User: The target is a phage protein from Andrewesvirinae.

Target sequence: MVKTTNKQFMENLETSVAEGNNVKVHYENKYKNAVMIINGEVKEVTDNIELGQIRQFEQVIELVIAY

Starting nanobody, numbered sequentially along the chain: EVQLLESGGGLVQAGDSLRLSCAASGRTSRIFYMGWFRQAPGKEREFVAAILWRTGRTYYADSVKGRFTISRDNAKNTVYLQMNSLKPEDTAIYYCAADTRFGSISERLKKGFNYWGQGTQVTVSS

Folding the sequences together gives this model.
């Protein structure tokens, strides 16, 4: 599990989607942090990310939001 | 909407190089892929190369690997296709394409991209 910048997190998400992986993101709204899970393995975490950046992909990833 | 304008086509001899350009305009912030396809007379349109717009990850048809390079200039909203070691078999109308939908490259290749240029002719004589 690797902590990344918001930019790198989003680029890895986009690449994973493009390559046909199963992408899941767990988002904690209270703390504004996210965990990316690719094909069942936790890969990346980031903090200080706005939900809106991730939500644009909701039709092609599994997005789980904790409020 | 996205508009695409190709340039750079022409008549060259086998072994020559040629660089195609495609400028995107309109709602370009939504572009997820850009790419190149080609269609030879009497044949189905085929995939040549694509680029994942924001990351720069590239994808190539086997027939062009090692000879063609796709690249991008995000500031100019422009994609390029550098075609080296051209063969008569590369003769075709080359189409720039863009897609604004998130999804896998294999799905896009099966279903097609949703924005297309008008094409530019490349003719490679022997």
């Amino acid at each position: 599990m690797v902590k990344t910048t918001n930019k790198q997190f989003m680029e890895n998400l986009e690449t994973s989607v493009a390559e046909g992986n199963n992408v899941k993101v767990h988002y904690e709204n209270k703390y504004k942090n996210a965990v990316m899970i690719i094909n069942g393995e936790v890969k990346e975490v980031t903090d200080n990310i706005e939900l809106g950046q991730i939500r644009q992909f909701e039709q092609v990833i599994e997005l789980v939001i904790a409020y | 909407e996205v508009q695409l304008l190709e340039s750079g086509g022409g008549l060259v001899q086998a072994g020559d190089s040629l660089r195609l350009s495609c400028a995107a305009s309109g709602r370009t912030s939504r572009i997820f892929y850009m790419g190149w396809f080609r269609q030879a007379p009497g044949k189905e349109r085929e995939f040549v190369a694509a680029i994942l717009w924001r990351t720069g990850r590239t994808y190539y048809a086997d027939s062009v690997k090692g000879r063609f390079t796709i690249s991008r200039d995000n500031a100019k909203n422009t994609v390029y296709l550098q075609m080296n070691s051209l063969k008569p078999e590369d003769t075709a109308i080359y189409y720039c394409a863009a897609d604004t939908r998130f999804g896998s490259i294999s799905e896009r290749l099966k279903k097609g991209f949703n924005y297309w240029g008008q094409g530019t002719q490349v003719t490679v004589s022997s």

Advisor: All structures and binding outcomes here are computed predictions, not measurements.

User: The first trial makes two changes to the binder, Y33W in CDR1 and L52V in CDR2. What happens?

Advisor: Predicted binding is essentially unchanged, so neither is kept. W33 rests on the target's A18, as Y33 does. L52 lies against the target's T15 and A18, whereas the shorter V52 only grazes A18. The binder's T55 and R57 pick up contacts with T15, which may make up for that.

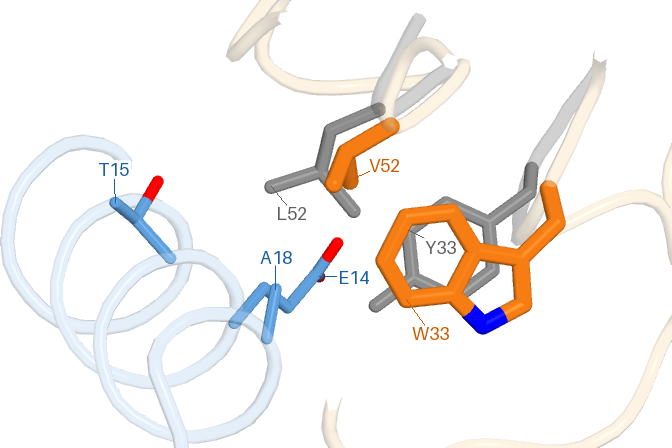
Binder changes L52V and Y33W near target E14, T15 and A18, with old side chains gray, new ones orange and target residues blue. Only one of the repeated predictions is pictured each time, with dashes for its possible hydrogen bonds; the text counts only contacts that most of the models share.

User: What about T55V in CDR2?

Advisor: Predicted binding is stronger, and this becomes the current lead. T55 sits against the target's E11, while V55 touches both E11 and E14. Valine has a methyl in place of threonine's hydroxyl, which probably suits the nonpolar stems of these glutamates.

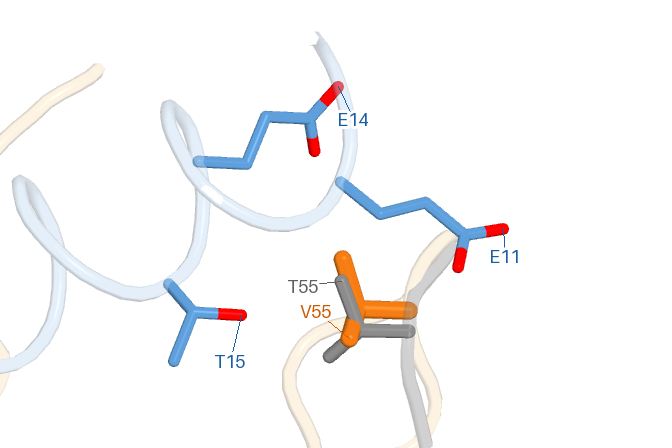
T55V with target E11, E14 and T15.

User: And Y59F, also in CDR2?

Advisor: It scores about level with the current lead and is set aside. Y59 contacts the target's E19 and hydrogen-bonds to it. F59 gives up that bond but touches both A18 and E19, while contact with the target's T15 passes from the binder's L52 to R57. The hydroxyl seems dispensable.

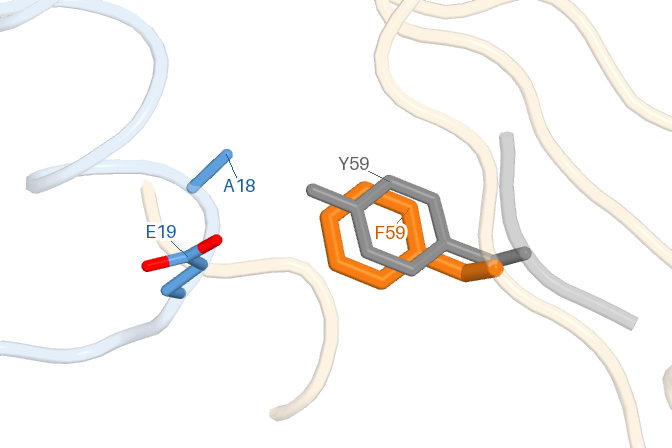
Y59F beside target A18 and E19.

User: How do F102I and G103I fare together in CDR3?

Advisor: They bring a large predicted loss. F102 spreads across the target's Q56, F57 and V60, but I102 reaches only F57. G103 skims the target's V17 and A18, and I103 adds just a faint touch on V60. Lost ring coverage or added bulk at 103 could be responsible, and this trial cannot separate them.

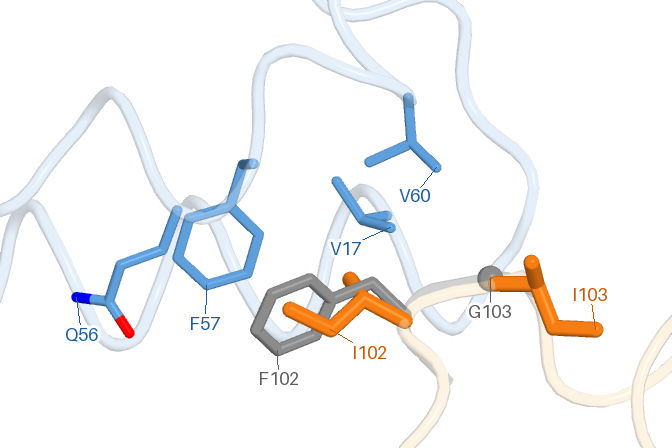
F102I and G103I with target V17, Q56, F57 and V60.

User: What does G103V do alone?

Advisor: Predicted binding is much weaker. Like glycine, V103 only brushes the target's V17 and A18, and the binder's F32 even gains a contact with A18. The contacts don't explain the drop, though the loop may have little room for a branched side chain here.

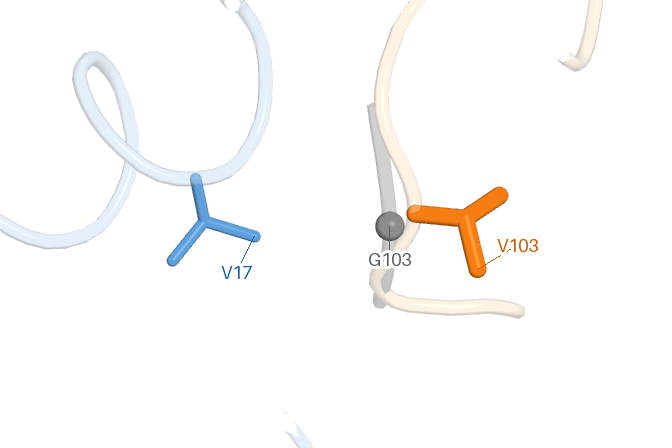
G103V next to target V17.

User: What if L52F in CDR2 is paired with S104D in CDR3?

Advisor: The pair scores far below the current lead. Beforehand, L52 lies on the target's T15 and A18, and S104 lightly touches V17, A18 and G20. The variant cannot be placed reliably, so its contacts are unknown. A ring might crowd the helix, or aspartate might be unwelcome near this acidic stretch of the target.

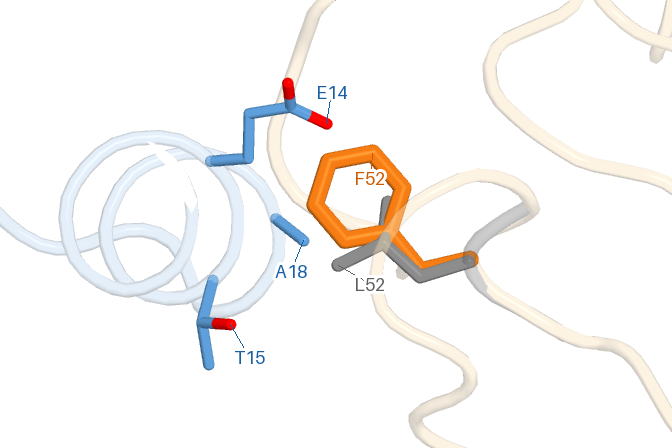
L52F near target E14, T15 and A18, with the variant laid onto the earlier design's pose.

User: How does V55N compare?

Advisor: Predicted binding is reduced. V55 touches the target's E11 and E14. N55 stays against E11 and forms hydrogen bonds to its backbone and to T15, but loses E14, and the binder's L52 loses T15. The new bonds may not repay the cost of stripping water from an amide, so the valine stays.

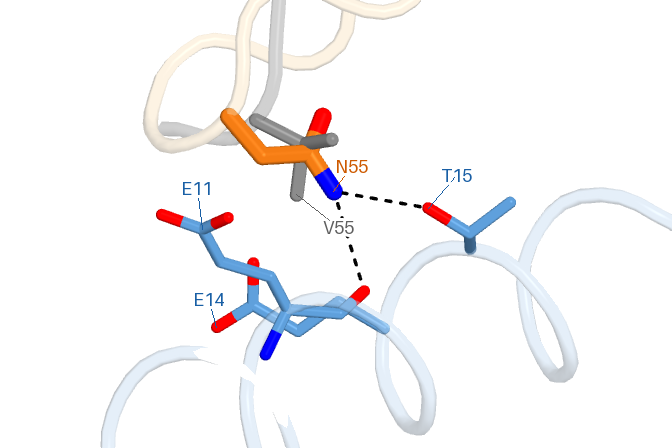
V55N with target E11, E14 and T15.

User: What does Y33F do in CDR1?

Advisor: It gives a predicted gain and joins V55 in the current lead. Either ring rests on the target's A18, but with F33 the neighbouring F32 reaches A18 too. Removing the hydroxyl plausibly gives the alanine's methyl group a more nonpolar surround.

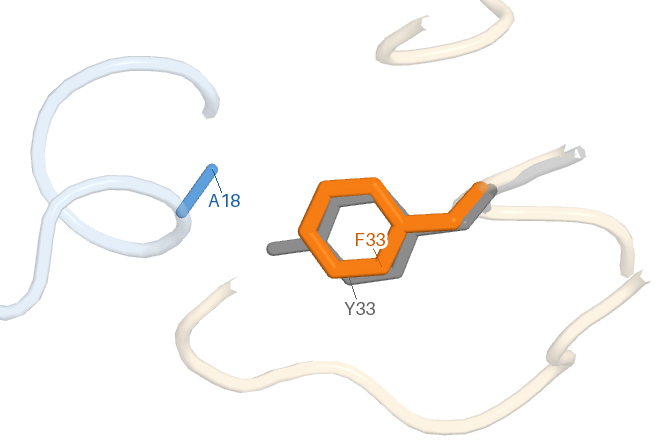
Y33F against target A18.

User: And F32R, one residue along?

Advisor: Predicted binding falls sharply. F32 lies against the target's E14 and A18, while R32 makes only glancing contact with E14. Despite their opposite charges, no salt bridge appears, so the change seems to give up a useful ring for little in return.

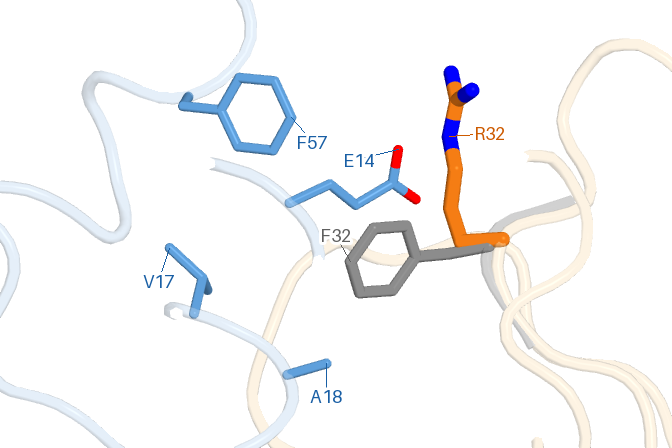
F32R with target E14, V17, A18 and F57.

User: What comes of R57F in the binder's CDR2?

Advisor: The result is a large predicted loss. R57 forms a salt bridge with the target's E19, which phenylalanine cannot do. The variant has no dependable pose from which to read new contacts, but the charge pair may help hold the nanobody in place.

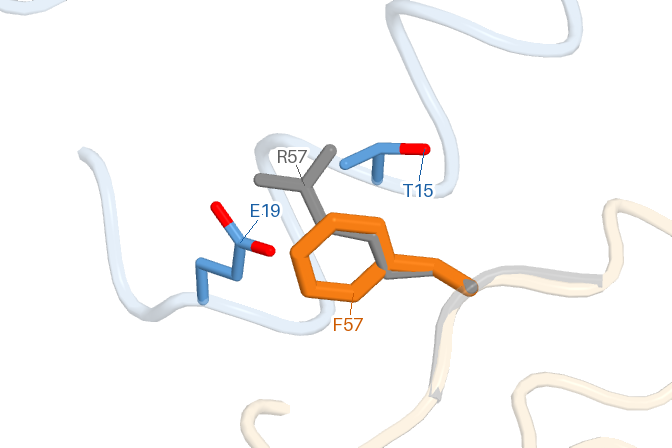
Binder change R57F near target T15 and E19, with the variant laid onto the earlier design's pose.

User: How about V55H together with F102L?

Advisor: That design scores well below the current lead, a large drop. H55 keeps valine's contact with the target's E11 and adds T15. L102 retains the target's F57 and V60 but loses Q56. A more polar residue at 55 and a missing ring at 102 both echo earlier losses, though neither can be singled out.

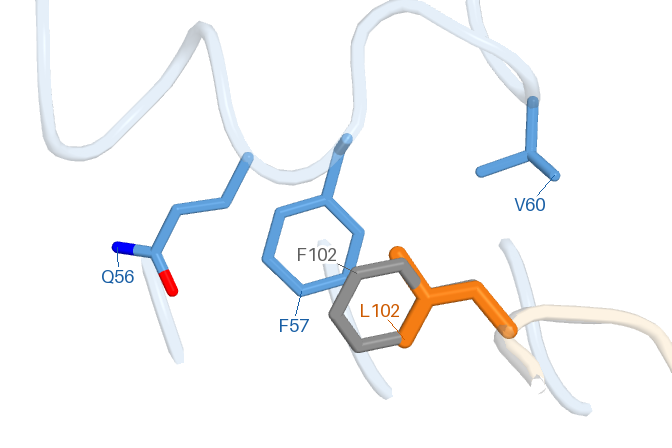
F102L with target Q56, F57 and V60.

User: What happens with G103W?

Advisor: Predicted binding is greatly reduced. For all its size, W103 only skims the target's V17 and A18, as glycine does, plus V60. It finds no substantial new packing, and its bulk may disturb the loop that presents the binder's F102.

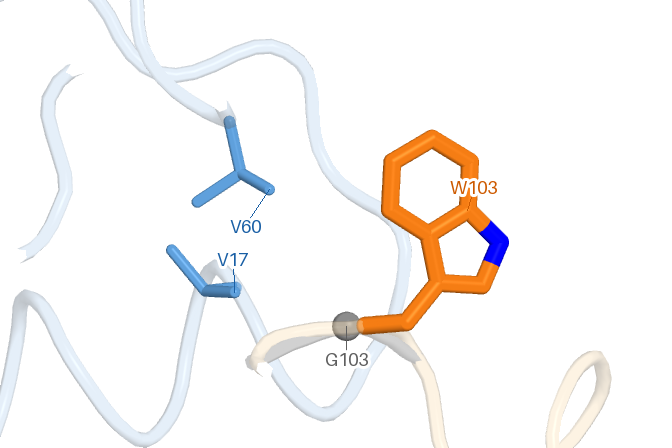
G103W beside target V17 and V60.

User: And F32W combined with Y59F?

Advisor: Predicted binding is improved, and both changes enter the current lead. F32 touches the target's E14 and A18. W32 keeps E14 and exchanges A18 for V17 and F57, spanning two helical segments of the target. F59 again trades its hydrogen bond to E19 for contact with A18, while still touching E19. The binder's R57 now lies along T15 and E19, and L52 leaves T15.

Since Y59F alone makes little difference in an earlier lead, the larger ring at 32 is the likelier contributor, but it is not tested separately.

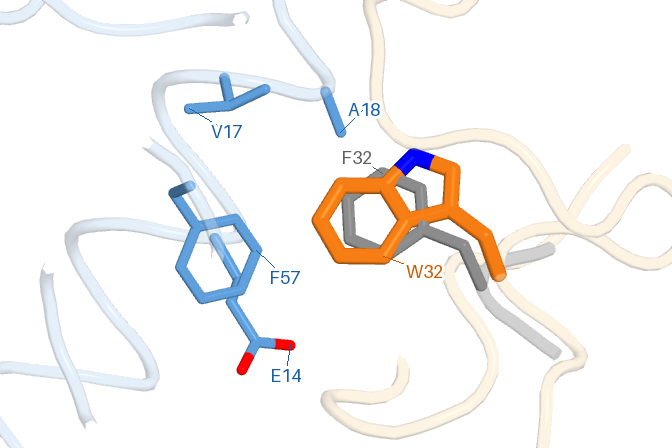
F32W with target E14, V17, A18 and F57.

User: What does F33H do?

Advisor: It causes a steep predicted loss. F33 covers the target's A18, whereas the histidine variant yields no trustworthy pose. A smaller, more polar ring is probably a poor partner for that methyl group.

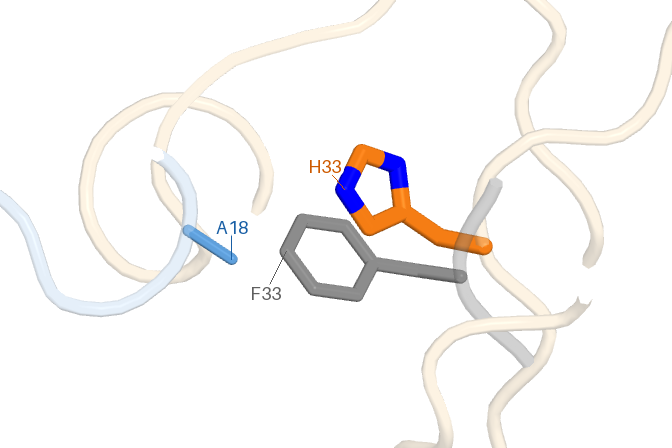
F33H near target A18.

User: How does G103L fare?

Advisor: Predicted binding is far weaker. G103 in the current lead lightly touches the target's V17, A18 and V60, and L103 grazes only the first two. The binder's W32 gains A18. These small shifts hardly account for the loss, though it fits the idea of limited room at 103.

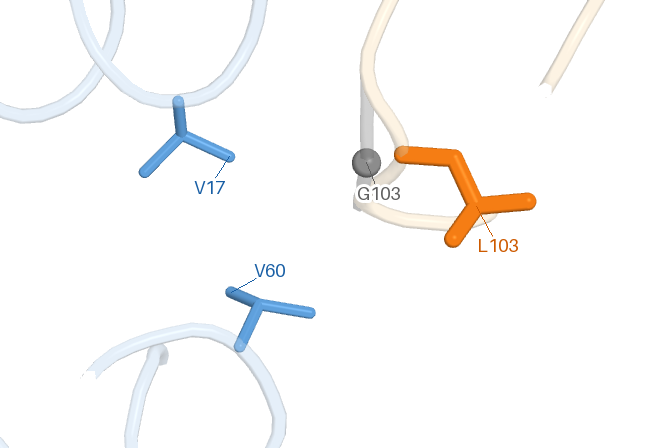
G103L with target V17 and V60.

User: And G103A?

Advisor: Predicted binding holds about steady, and glycine stays. A103 brushes the target's V17 and A18 but no longer V60. A single methyl is tolerated where valine, leucine and tryptophan are not, which suggests a limit on size more than a need for glycine itself.

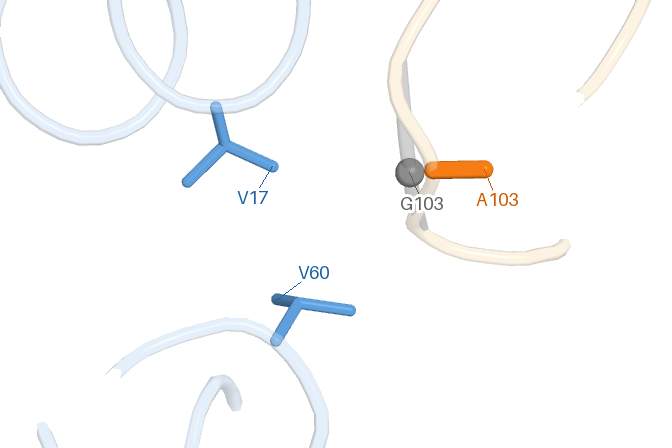
G103A with target V17 and V60.

User: What about L52I?

Advisor: It scores far below the current lead. L52 now rests on the target's E14 and A18, and I52 keeps only A18. Leucine's shape may fit this spot better, but the lost contact is an incomplete explanation: V52 makes even less contact in an earlier design, alongside W33, with no clear penalty.

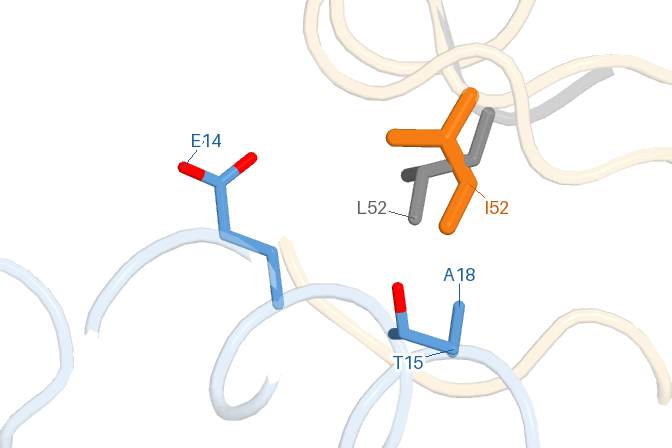
L52I near target E14, T15 and A18.

User: What does I105L do in CDR3?

Advisor: There is no appreciable predicted gain or loss, so isoleucine remains. Both residues form a hydrogen bond from their own backbone to that of the target's A18. Because the bond uses no side-chain atoms, it is plausible that a similar residue serves equally well.

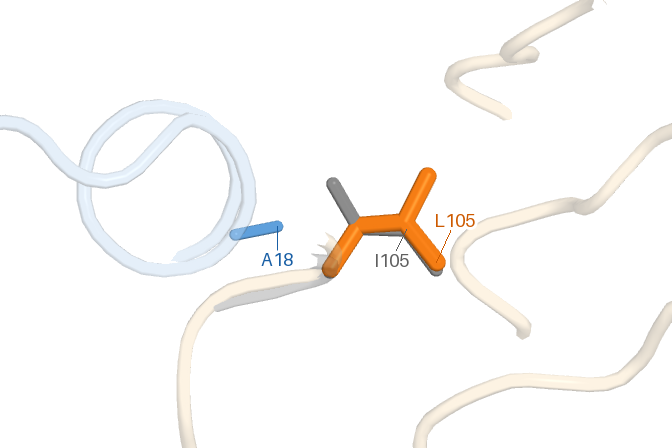
I105L beside target A18.

User: And R57N in the binder?

Advisor: Predicted binding is weaker. R57 lies along the target's T15 and E19 and forms a salt bridge with E19. The shorter, neutral N57 keeps only T15. As with phenylalanine, the loss suggests that arginine's reach and charge matter here.

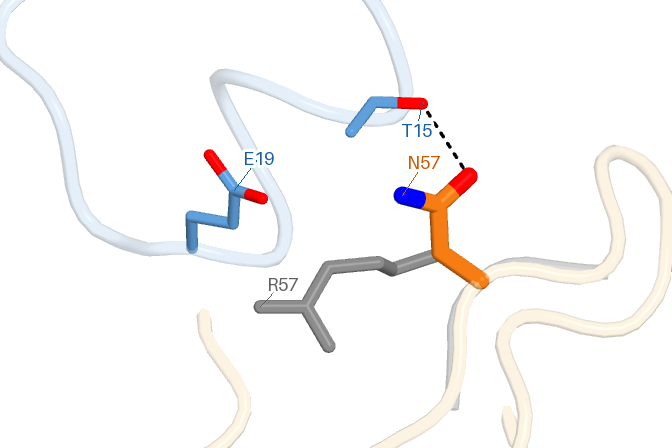
R57N with target T15 and E19.

User: Which design comes out best overall?

Advisor: The one carrying F32W, Y33F, T55V and Y59F. Its predicted binding is much stronger than that of the starting nanobody, and its interface is modelled with confidence.

Final sequence: EVQLLESGGGLVQAGDSLRLSCAASGRTSRIWFMGWFRQAPGKEREFVAAILWRVGRTFYADSVKGRFTISRDNAKNTVYLQMNSLKPEDTAIYYCAADTRFGSISERLKKGFNYWGQGTQVTVSS

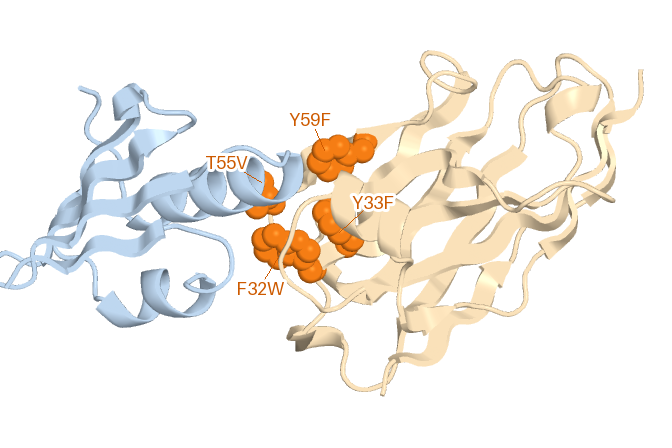
The whole final complex, with the target pale blue, the binder pale orange and side chains that differ from the start as orange spheres.

User: What does this target want from a binder?

Advisor: The predictions favor nonpolar packing along the target's helix from E11 to E19, supported by salt bridges. The target's A18 is central, touched by the binder's F33, L52 and F59 and bonded to the backbone of I105. Phenylalanine is favored at 33 and leucine at 52, while 59 accepts tyrosine or phenylalanine and 105 accepts isoleucine or leucine.

Binder position 32 appears to want a large aromatic ring, with tryptophan reaching the target's E14, V17 and F57. Position 55 favors a small nonpolar valine against E11 and E14. F102 covers the target's F57 and V60 and seems worth keeping, although its replacements come only with other changes. The binder's R57 pairs with E19, and both substitutions weaken predicted binding. R54 pairs with E14 but is never varied.

The predictions argue against anything larger than alanine at 103, arginine at 32, histidine at 33, isoleucine at 52, asparagine at 55 and removing the charge at 57. Although the target's helix is acidic, adding positive charge or hydrogen bonds does not by itself improve predicted binding, and the gains all come from more nonpolar side chains that fit its surface.